Lab notes: editing a nanobody against the toxin RelG

The surface of the target that the binder covers is a mixed one: a patch rich in lysine and arginine on strands and a nearby helix, next to a greasy loop and the chain's last few residues. The target is Toxin RelG from unclassified Bacteroidales, and the binder is a nanobody. Every structure and every effect in these notes is computed, resting on how a structure prediction model scores the interface; nothing here is measured.

Target, Toxin RelG: MYNVIFSKKAEKMLNKLPNDYYRLIKRHISSLEQNPRPFGYCKLVGSDDKYRIRTGDYRVVYSIKDDVLTVKVIKIDHRSEVYRV

Starting nanobody: QVQLQESGGGLVQAGGSLRLSCAASGSVTSSSNMGWYRQAPGKEREFVAGILYDGKTLYADSVKGRFTISRDNAKNTVYLQMNSLKPEDTAVYYCAVLEVYEYVRDGTYDVYAQYWGQGTQVTVSS

Predicted structure:
């Protein structure tokens, strides 16, 4: 079991979500306790040990420290916060 | 219709070099983001290198400093120069058309392969 912790930024965003999205995103984040590399995860390029999962129109960016069984949720972004290149 | 044809794979000794080529045709243009993935036996396909429409290059940490991606727009061809090869570089290498999203404030990229080629085998002996 991984311990899931949240950055201040991630907590703020979580508290702003509409209720349905809050429940869905919270459930997906909680499932990282059992499997931090679920189906559909991706490692981000250009950064050390950052990963993301998608939930609807949102991306959850997190890091994994396997040696201390810790997942840190770094931020939760709406898809409009990223720019297609 | 997208067509990608990889070439240049082969057997090479550790410490050696290979140059992979990817000839692109169909709807692939100089405005396309292009890149390379690889898949070793028993492992998931992983990102290796990318070259964006504006010439910016991206590299997986495991190949940074050893591999160089480039493109020749006149020939619609992408190259991967692989130097200082290690046995762990052994894999099938796939050319890909990339969909790329940038997190501007972090300087990180979320990269997807839209299309893949058939792949070319690279084997690095120790």
């Amino acid at each position: 079991m991984y311990n899931v912790i949240f950055s201040k930024k991630a907590e703020k965003m979580l508290n702003k979500l509409p209720n349905d999205y809050y429940r869905l995103i919270k459930r997906h984040i909680s499932s990282l306790e059992q499997n931090p590399r679920p189906f559909g995860y991706c490692k981000l390029v250009g950064s050390d040990d950052k990963y993301r999962i998608r939930t609807g129109d949102y991306r959850v960016v997190y890091s994994i420290k396997d040696d201390v069984l810790t997942v840190k949720v770094i931020k939760i972004d709406h898809r409009s916060e990223v720019y297609r290149v | 219709q997208v067509q990608l044809q990889e070439s240049g794979g082969g057997l090479v000794q550790a410490g050696g070099s290979l140059r992979l080529s990817c000839a692109a045709s169909g709807s692939v243009t100089s405005s396309s983001n292009m890149g390379w993935y690889r898949q070793a036996p028993g492992k998931e396909r992983e990102f290796v290198a990318g070259i964006l429409y504006d010439g910016k290059t991206l590299y997986a940490d495991s190949v940074k400093g050893r591999f160089t991606i480039s493109r020749d727009n006149a020939k619609n061809t992408v190259y991967l120069q692989m130097n200082s090869l290690k046995p762990e570089d052994t894999a099938v290498y796939y050319c890909a058309v990339l969909e790329v999203y940038e997190y501007v404030r972090d300087g990180t990229y979320d990269v997807y392969a839209q299309y893949w080629g058939q792949g070319t085998q690279v084997t690095v002996s120790s």

Residues are numbered in sequence along each chain. On the target, the basic patch holds K9, K50, R52, R54, R59 and K75, with the acidic D77 among them. Beside it lie the loop from Y41 to D48 and the tail from V82 to V85. The nanobody covers this mostly with CDR3. Backbone hydrogen bonds tie V100 to the target's V85, E102 to Y83 and Y109 to V45. The side chain of Y101 lies over V82, Y83 and R84, while D106 pairs with K75 and D110 with R52 and R59. Outside CDR3, N33 hydrogen-bonds to the backbone of V85, F47 rests on V45, and Y53 covers V85.

The first mutant carries one edit in CDR2, Y53->W. The tyrosine lies against the target's V85, near the end of the chain. The edit is expected to leave affinity about where it was, so the starting design stays the reference. W53 still covers V85, and one large aromatic ring probably does the work of another on this small greasy residue.

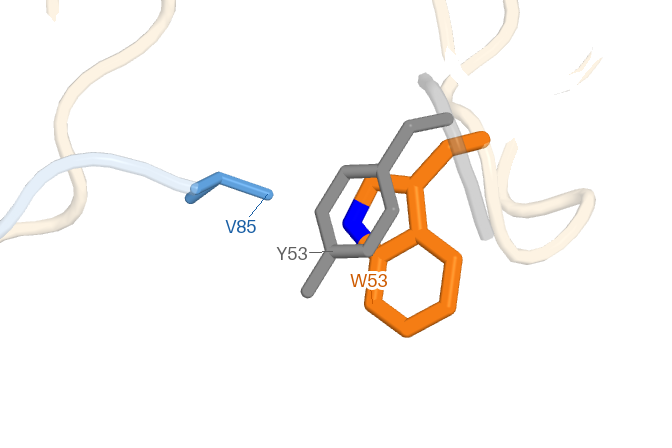
Close-up of Y53->W beside V85 of the target, with the old side chain in gray, the new one in orange and the target's residues in blue. Throughout, dashed lines are the polar contacts of just the one model drawn; the discussion ignores those that don't recur across predictions.

The next mutant makes three edits in CDR3: E102->A, Y103->D and R105->E. E102 gives a backbone hydrogen bond to the target's Y83, Y103 nestles against L44, V61 and V82, and R105 has no lasting contact. Together the edits are expected to enhance affinity, and all three are carried forward in the best design so far. A102 keeps the backbone bond. D103 now forms salt bridges with R59 and K75, though it also sits near the like-charged D77, and E105 pairs with K9 and K75. V111 loses its contact with V45. Acids facing a basic patch are a likely reason for the gain, but the three edits are not separated here.

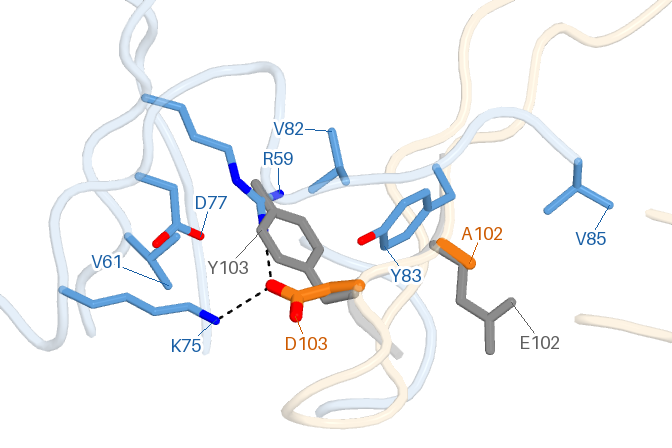
Close-up of Y103->D and E102->A, with R59, V61, K75, D77, V82, Y83 and V85 of the target.

Two CDR3 tyrosines change in the following mutant, Y101->I and Y109->D. Y101 spreads over the target's V82, Y83 and R84, and Y109 holds V45 through a backbone hydrogen bond. The pair is expected to reduce affinity severely, and the best design so far is unchanged. The model no longer settles on a reliable placement for the nanobody, so there are no new contacts to read. Both edits remove an aromatic ring, which may matter, but the result cannot be pinned on either one.

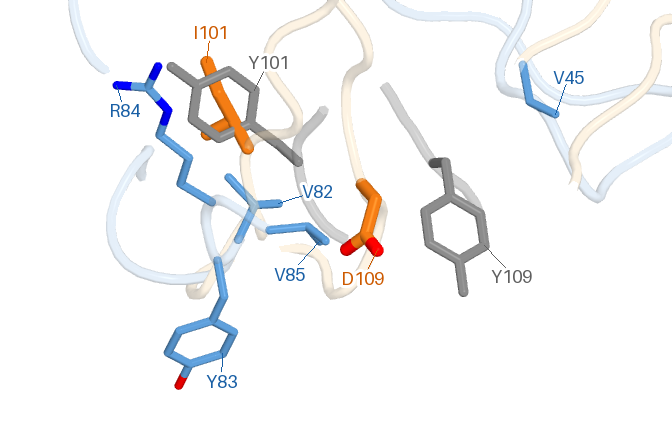
Close-up of Y101->I and Y109->D laid onto the earlier design's pose, with V45, V82, Y83, R84 and V85 of the target.

Another mutant joins E105->D with V111->R, both in CDR3. E105 makes salt bridges with the target's K9 and K75, while V111 only grazes V45. A large loss of affinity is expected, and neither edit is kept. Again the binding pose becomes unreliable. Aspartate has the same charge as glutamate but a shorter reach, and arginine brings bulk and charge towards a greasy valine; either change could contribute.

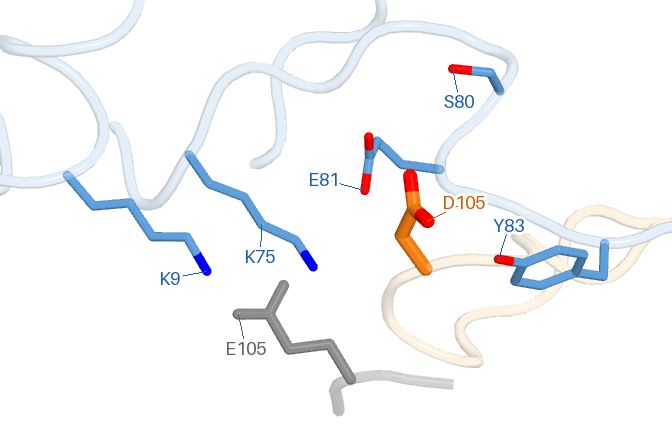
Close-up of E105->D laid onto the earlier design's pose, with K9, K75, S80, E81 and Y83 of the target.

A single edit comes next, A102->G. In the best design so far, A102 is the CDR3 residue whose backbone hydrogen-bonds to the target's Y83. Removing its one methyl group is expected to reduce affinity greatly, and alanine stays. No dependable pose remains to compare. Because glycine makes a chain more flexible, the loop may hold its binding shape less well, though the contacts cannot confirm this.

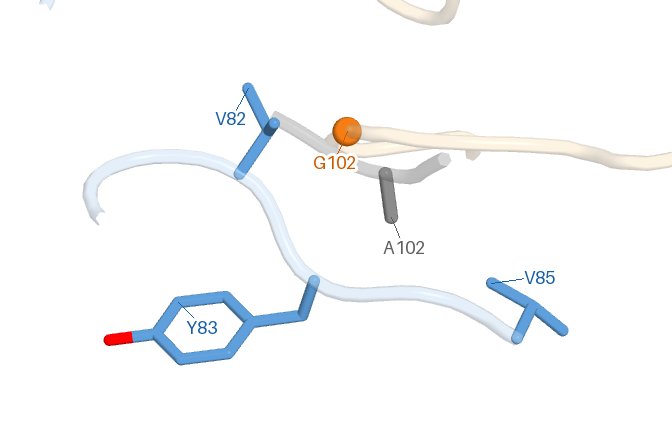
Close-up of A102->G laid onto the earlier design's pose, with V82, Y83 and V85 of the target.

The next mutant pairs L52->F in CDR2 with V104->I in CDR3. L52 has only a light touch on the target's V85, and V104 rests against Y83. Affinity is expected to hold roughly steady, so the best design so far remains in place. F52 now covers V85 more fully and I104 still meets Y83, but T108 loses its contact with L44. These are swaps of one greasy side chain for another, which fits the small net effect.

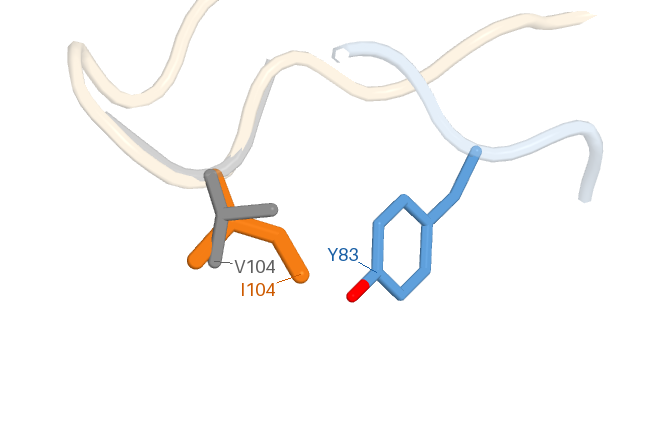
Close-up of V104->I, with Y83 of the target.

Y53->F and Y101->K are tested together. Y53 covers the target's V85, and Y101 lies over V82, Y83 and R84. This mutant is expected to reduce affinity and is not carried forward. F53 still covers V85. K101 pairs with D77 and touches V82, but it also sits against R59, whose charge it shares. E99 loses its salt bridge with R84, and V100 its backbone bond with V85. A positive charge beside a basic patch is a plausible cause, though Y53->F is present too.

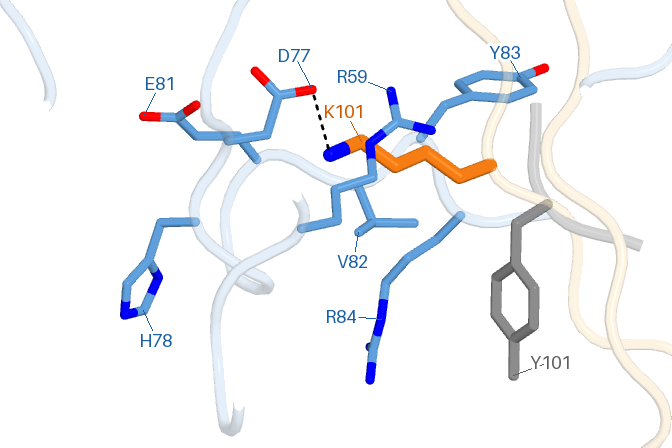
Close-up of Y101->K, with R59, D77, H78, E81, V82, Y83 and R84 of the target.

One CDR2 edit, L58->Y, follows. The leucine presses against V45 in the target's greasy loop. The mutant is expected to reduce affinity sharply, and leucine is retained. The model gives no trustworthy pose for it. Tyrosine is larger than leucine and carries a polar hydroxyl, so it may not fit in the space beside V45.

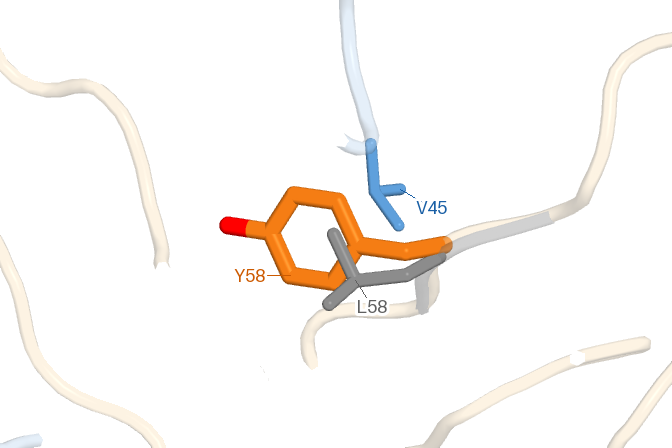
Close-up of L58->Y laid onto the earlier design's pose, with V45 of the target.

Two of the CDR3 acids are replaced next, by D103->W and D106->Q. D103 bridges R59 and K75 and touches V82, with D77 as an uneasy neighbour; D106 bridges K50 and K75. Little change in affinity is expected, and the best design so far keeps both acids. W103 reaches L44, R59, V61, K75 and V82 and hydrogen-bonds to D77, while Q106 has no lasting contact. E105 loses K9, and Y112 loses R52. The broad tryptophan contact may make up for the missing charge pairs.

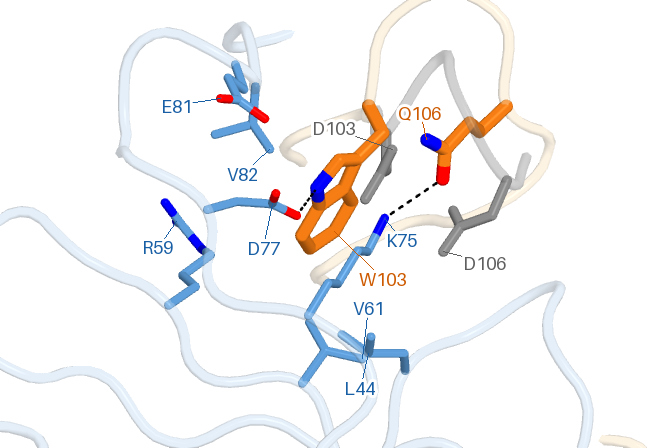
Close-up of D103->W and D106->Q, with L44, R59, V61, K75, D77, E81 and V82 of the target.

The following mutant has one edit, V104->P, at the CDR3 position that lies against the target's Y83. It is expected to enhance affinity, and P104 becomes part of the best design so far. The proline still rests on Y83. Elsewhere V111 regains V45, and Y112 no longer lies against R52. Such small shifts hardly account for the gain; proline's stiffness may help to hold the loop in shape.

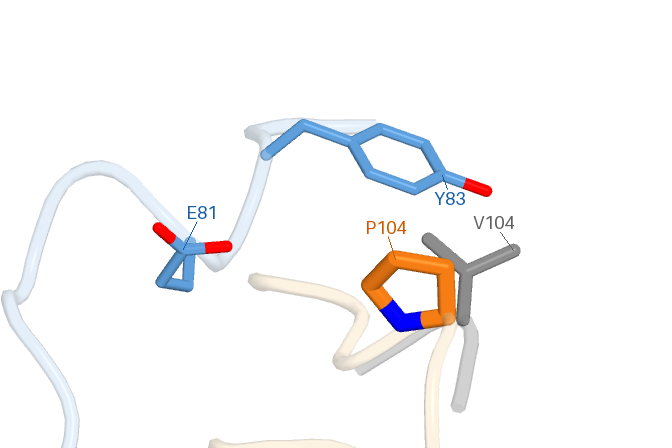
Close-up of V104->P, with E81 and Y83 of the target.

Three neighbouring edits come together in the next mutant: A102->Q, D103->Y and P104->V. A102 bonds to Y83 through its backbone and also touches it, D103 bridges R59 and K75, and P104 rests on Y83. A severe loss of affinity is expected, and none of the three is kept. Yet the contacts look plentiful. Q102 keeps the backbone bond and adds another hydrogen bond to Y83, Y103 covers L44, R59, V61 and V82, and V104 gains a backbone bond with E81. L58 does lose V45. The contacts do not explain so large a drop, though the return to valine undoes an edit that helped.

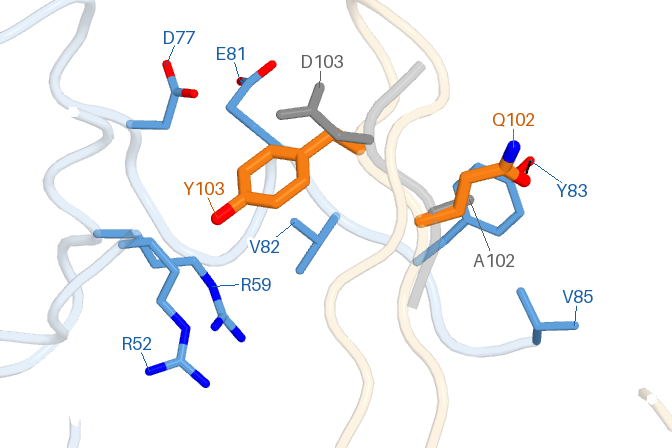
Close-up of D103->Y and A102->Q, with R52, R59, D77, E81, V82, Y83 and V85 of the target.

Y53->F returns, this time with T108->I. Y53 lies on the target's V85, and T108 sits against L44. The pair is expected to reduce affinity severely, so tyrosine and threonine both stay. No reliable pose is left. Both edits remove a hydroxyl group, and at position 108 that puts a purely greasy side chain beside a loop that also holds S47 and D48. This may be part of the trouble, but the two effects are not separated.

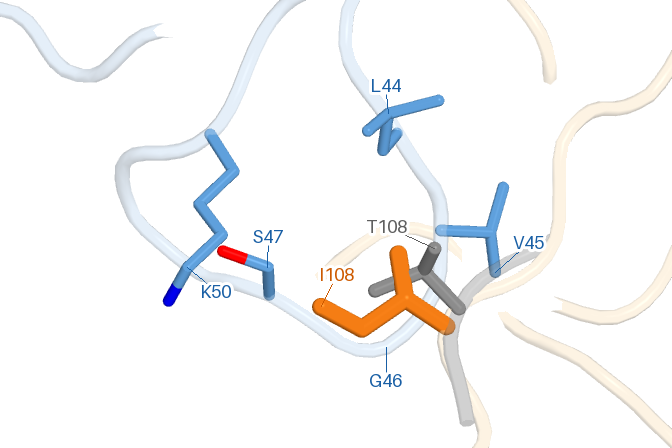
Close-up of T108->I, with L44, V45, G46, S47 and K50 of the target.

The next mutant combines K56->R in CDR2 with Y112->S near the end of CDR3. K56 has no lasting contact, while Y112 hydrogen-bonds to the target's R54. The pair is expected to enhance affinity, and both edits enter the best design so far. R56 just brushes V85, and S112 touches nothing for long. L52 now lies on V85, while L58 drops its contact with V45. The contacts give no clear reason for the gain; the smaller serine may ease crowding near the arginines.

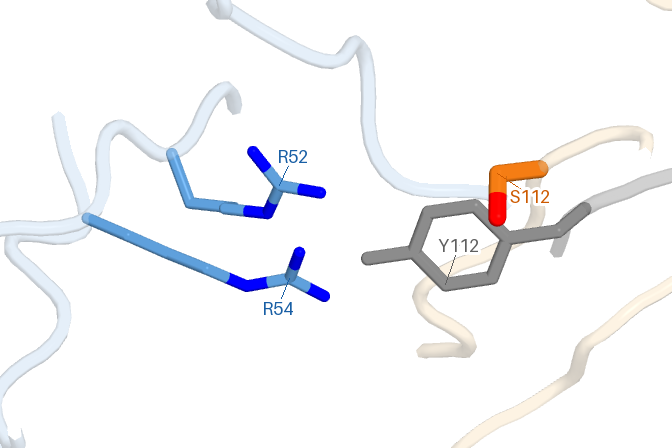
Close-up of Y112->S, with R52 and R54 of the target.

D110->Q is tested alone. This CDR3 aspartate makes salt bridges with R52 and R54 and also lies against L44. Affinity is expected to stay much the same, and the aspartate remains in the best design so far. Q110 hydrogen-bonds to R59 instead, and L58 regains V45. Glutamine has no charge but is still polar, which may be enough among these arginines.

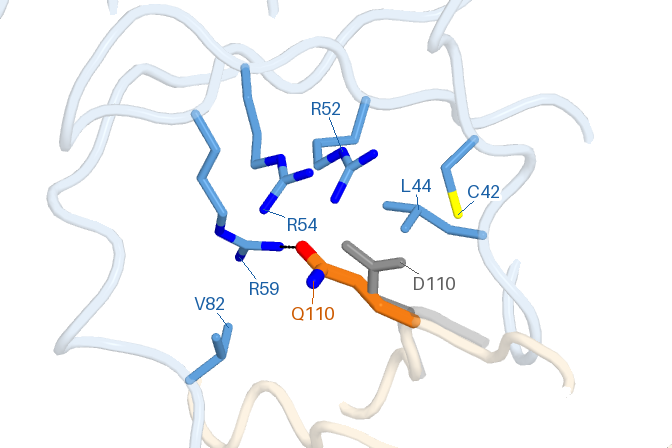
Close-up of D110->Q, with C42, L44, R52, R54, R59 and V82 of the target.

The following mutant joins Y59->W in CDR2 with Y109->S in CDR3. Y59 makes slight contact with the target's V45, and Y109 holds the same residue by a backbone hydrogen bond. The mutant is expected to reduce affinity, and both tyrosines stay. W59 touches V45 as lightly as before, and S109 keeps the backbone bond. L58 gains V45 while L52 loses V85. Serine lacks the bulk of an aromatic ring, which may weaken support around the loop, but the shared result leaves this open.

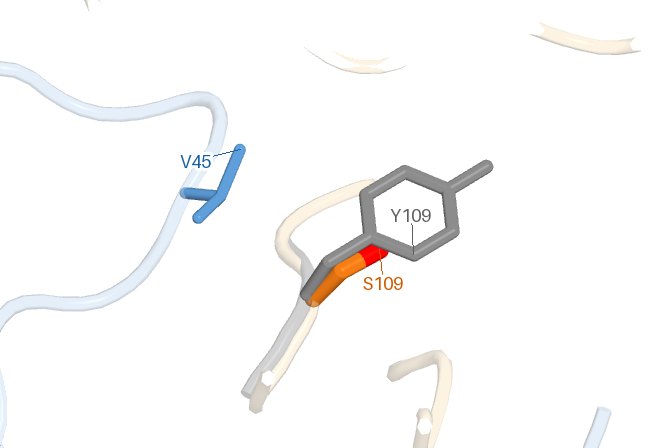
Close-up of Y109->S, with V45 of the target.

D103->T now tests position 103 on its own. The aspartate bridges R59 and K75 and touches V82, despite the nearby D77. The edit is expected to reduce affinity greatly, so D103 stays. T103 keeps only a hydrogen bond to R59. D110 gains a salt bridge with R59, but T108 loses L44. Threonine offers neither the charge of aspartate nor the broad surface of tryptophan, a likely reason for the fall.

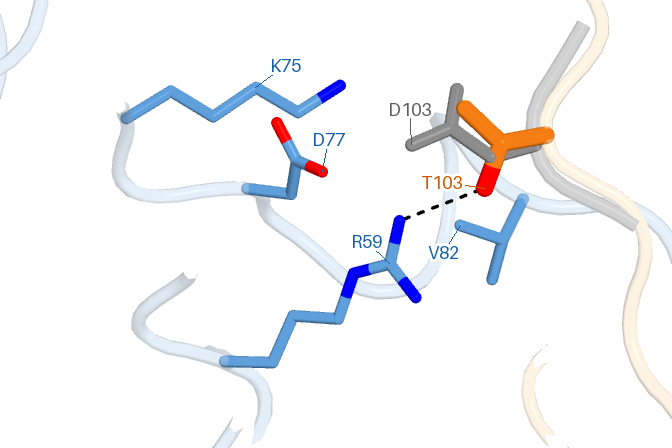
Close-up of D103->T, with R59, K75, D77 and V82 of the target.

The last mutant replaces three CDR3 acids at once: D103->F, E105->Q and D106->W. D103 bridges R59 and K75, E105 bridges K9 and K75, and D106 bridges K50 and K75. Together the edits are expected to reduce affinity, and none is adopted. F103 lies against L44 and V61, Q105 hardly meets K75, and W106 spreads over L44, K50, V61, I74 and K75. E44 in the framework also loses its hydrogen bond to Y41. The new greasy contact probably does not repay the loss of three negative charges facing the basic patch.

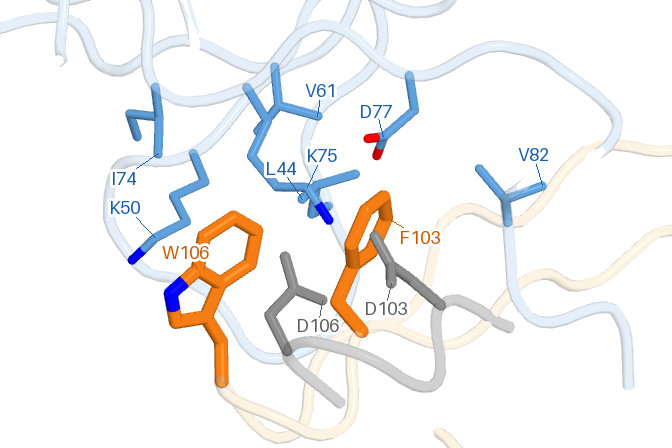
Close-up of D103->F and D106->W, with L44, K50, V61, I74, K75, D77 and V82 of the target.

The best design overall is therefore the one that carries K56->R, E102->A, Y103->D, V104->P, R105->E and Y112->S. Its affinity is expected to be far higher than that of the starting nanobody.

Final nanobody: QVQLQESGGGLVQAGGSLRLSCAASGSVTSSSNMGWYRQAPGKEREFVAGILYDGRTLYADSVKGRFTISRDNAKNTVYLQMNSLKPEDTAVYYCAVLEVYADPEDGTYDVSAQYWGQGTQVTVSS

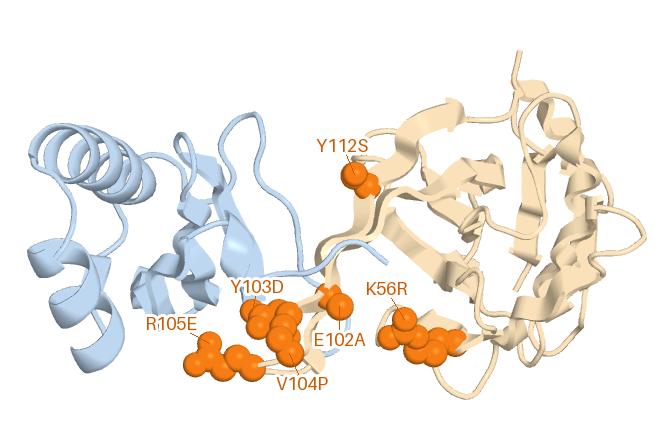
The whole final complex, with the target in pale blue, the binder in pale orange and the side chains that differ from the start as orange spheres.

What the predictions favor against this target is a CDR3 that brings negative charge to the basic patch. D103, E105 and D106 face K9, K50, R59 and K75, and removing all three acids at once is expected to cost affinity. Position 103 favors aspartate, and threonine alone is a poor substitute. Tryptophan there is tolerated alongside D106->Q, while tyrosine and phenylalanine appear only in weaker combinations. At 110, a polar side chain seems to be enough, charged or not.

Next to the acids, position 102 favors a small residue, but alanine rather than glycine, and 104 favors proline against Y83. Around the target's tail and loop, greasy and aromatic side chains suit best. Position 53 accepts tyrosine or tryptophan over V85, and 58 calls for leucine rather than tyrosine beside V45. Tyrosines at 101 and 109 look worth keeping, although their replacements were always tested with other edits. The same doubt covers threonine at 108 and the gain shared by R56 and S112. The things to avoid are added positive charge near the basic patch, extra bulk beside V45, and trust in a contact count alone, since one mutant rich in contacts is still predicted to bind far more weakly.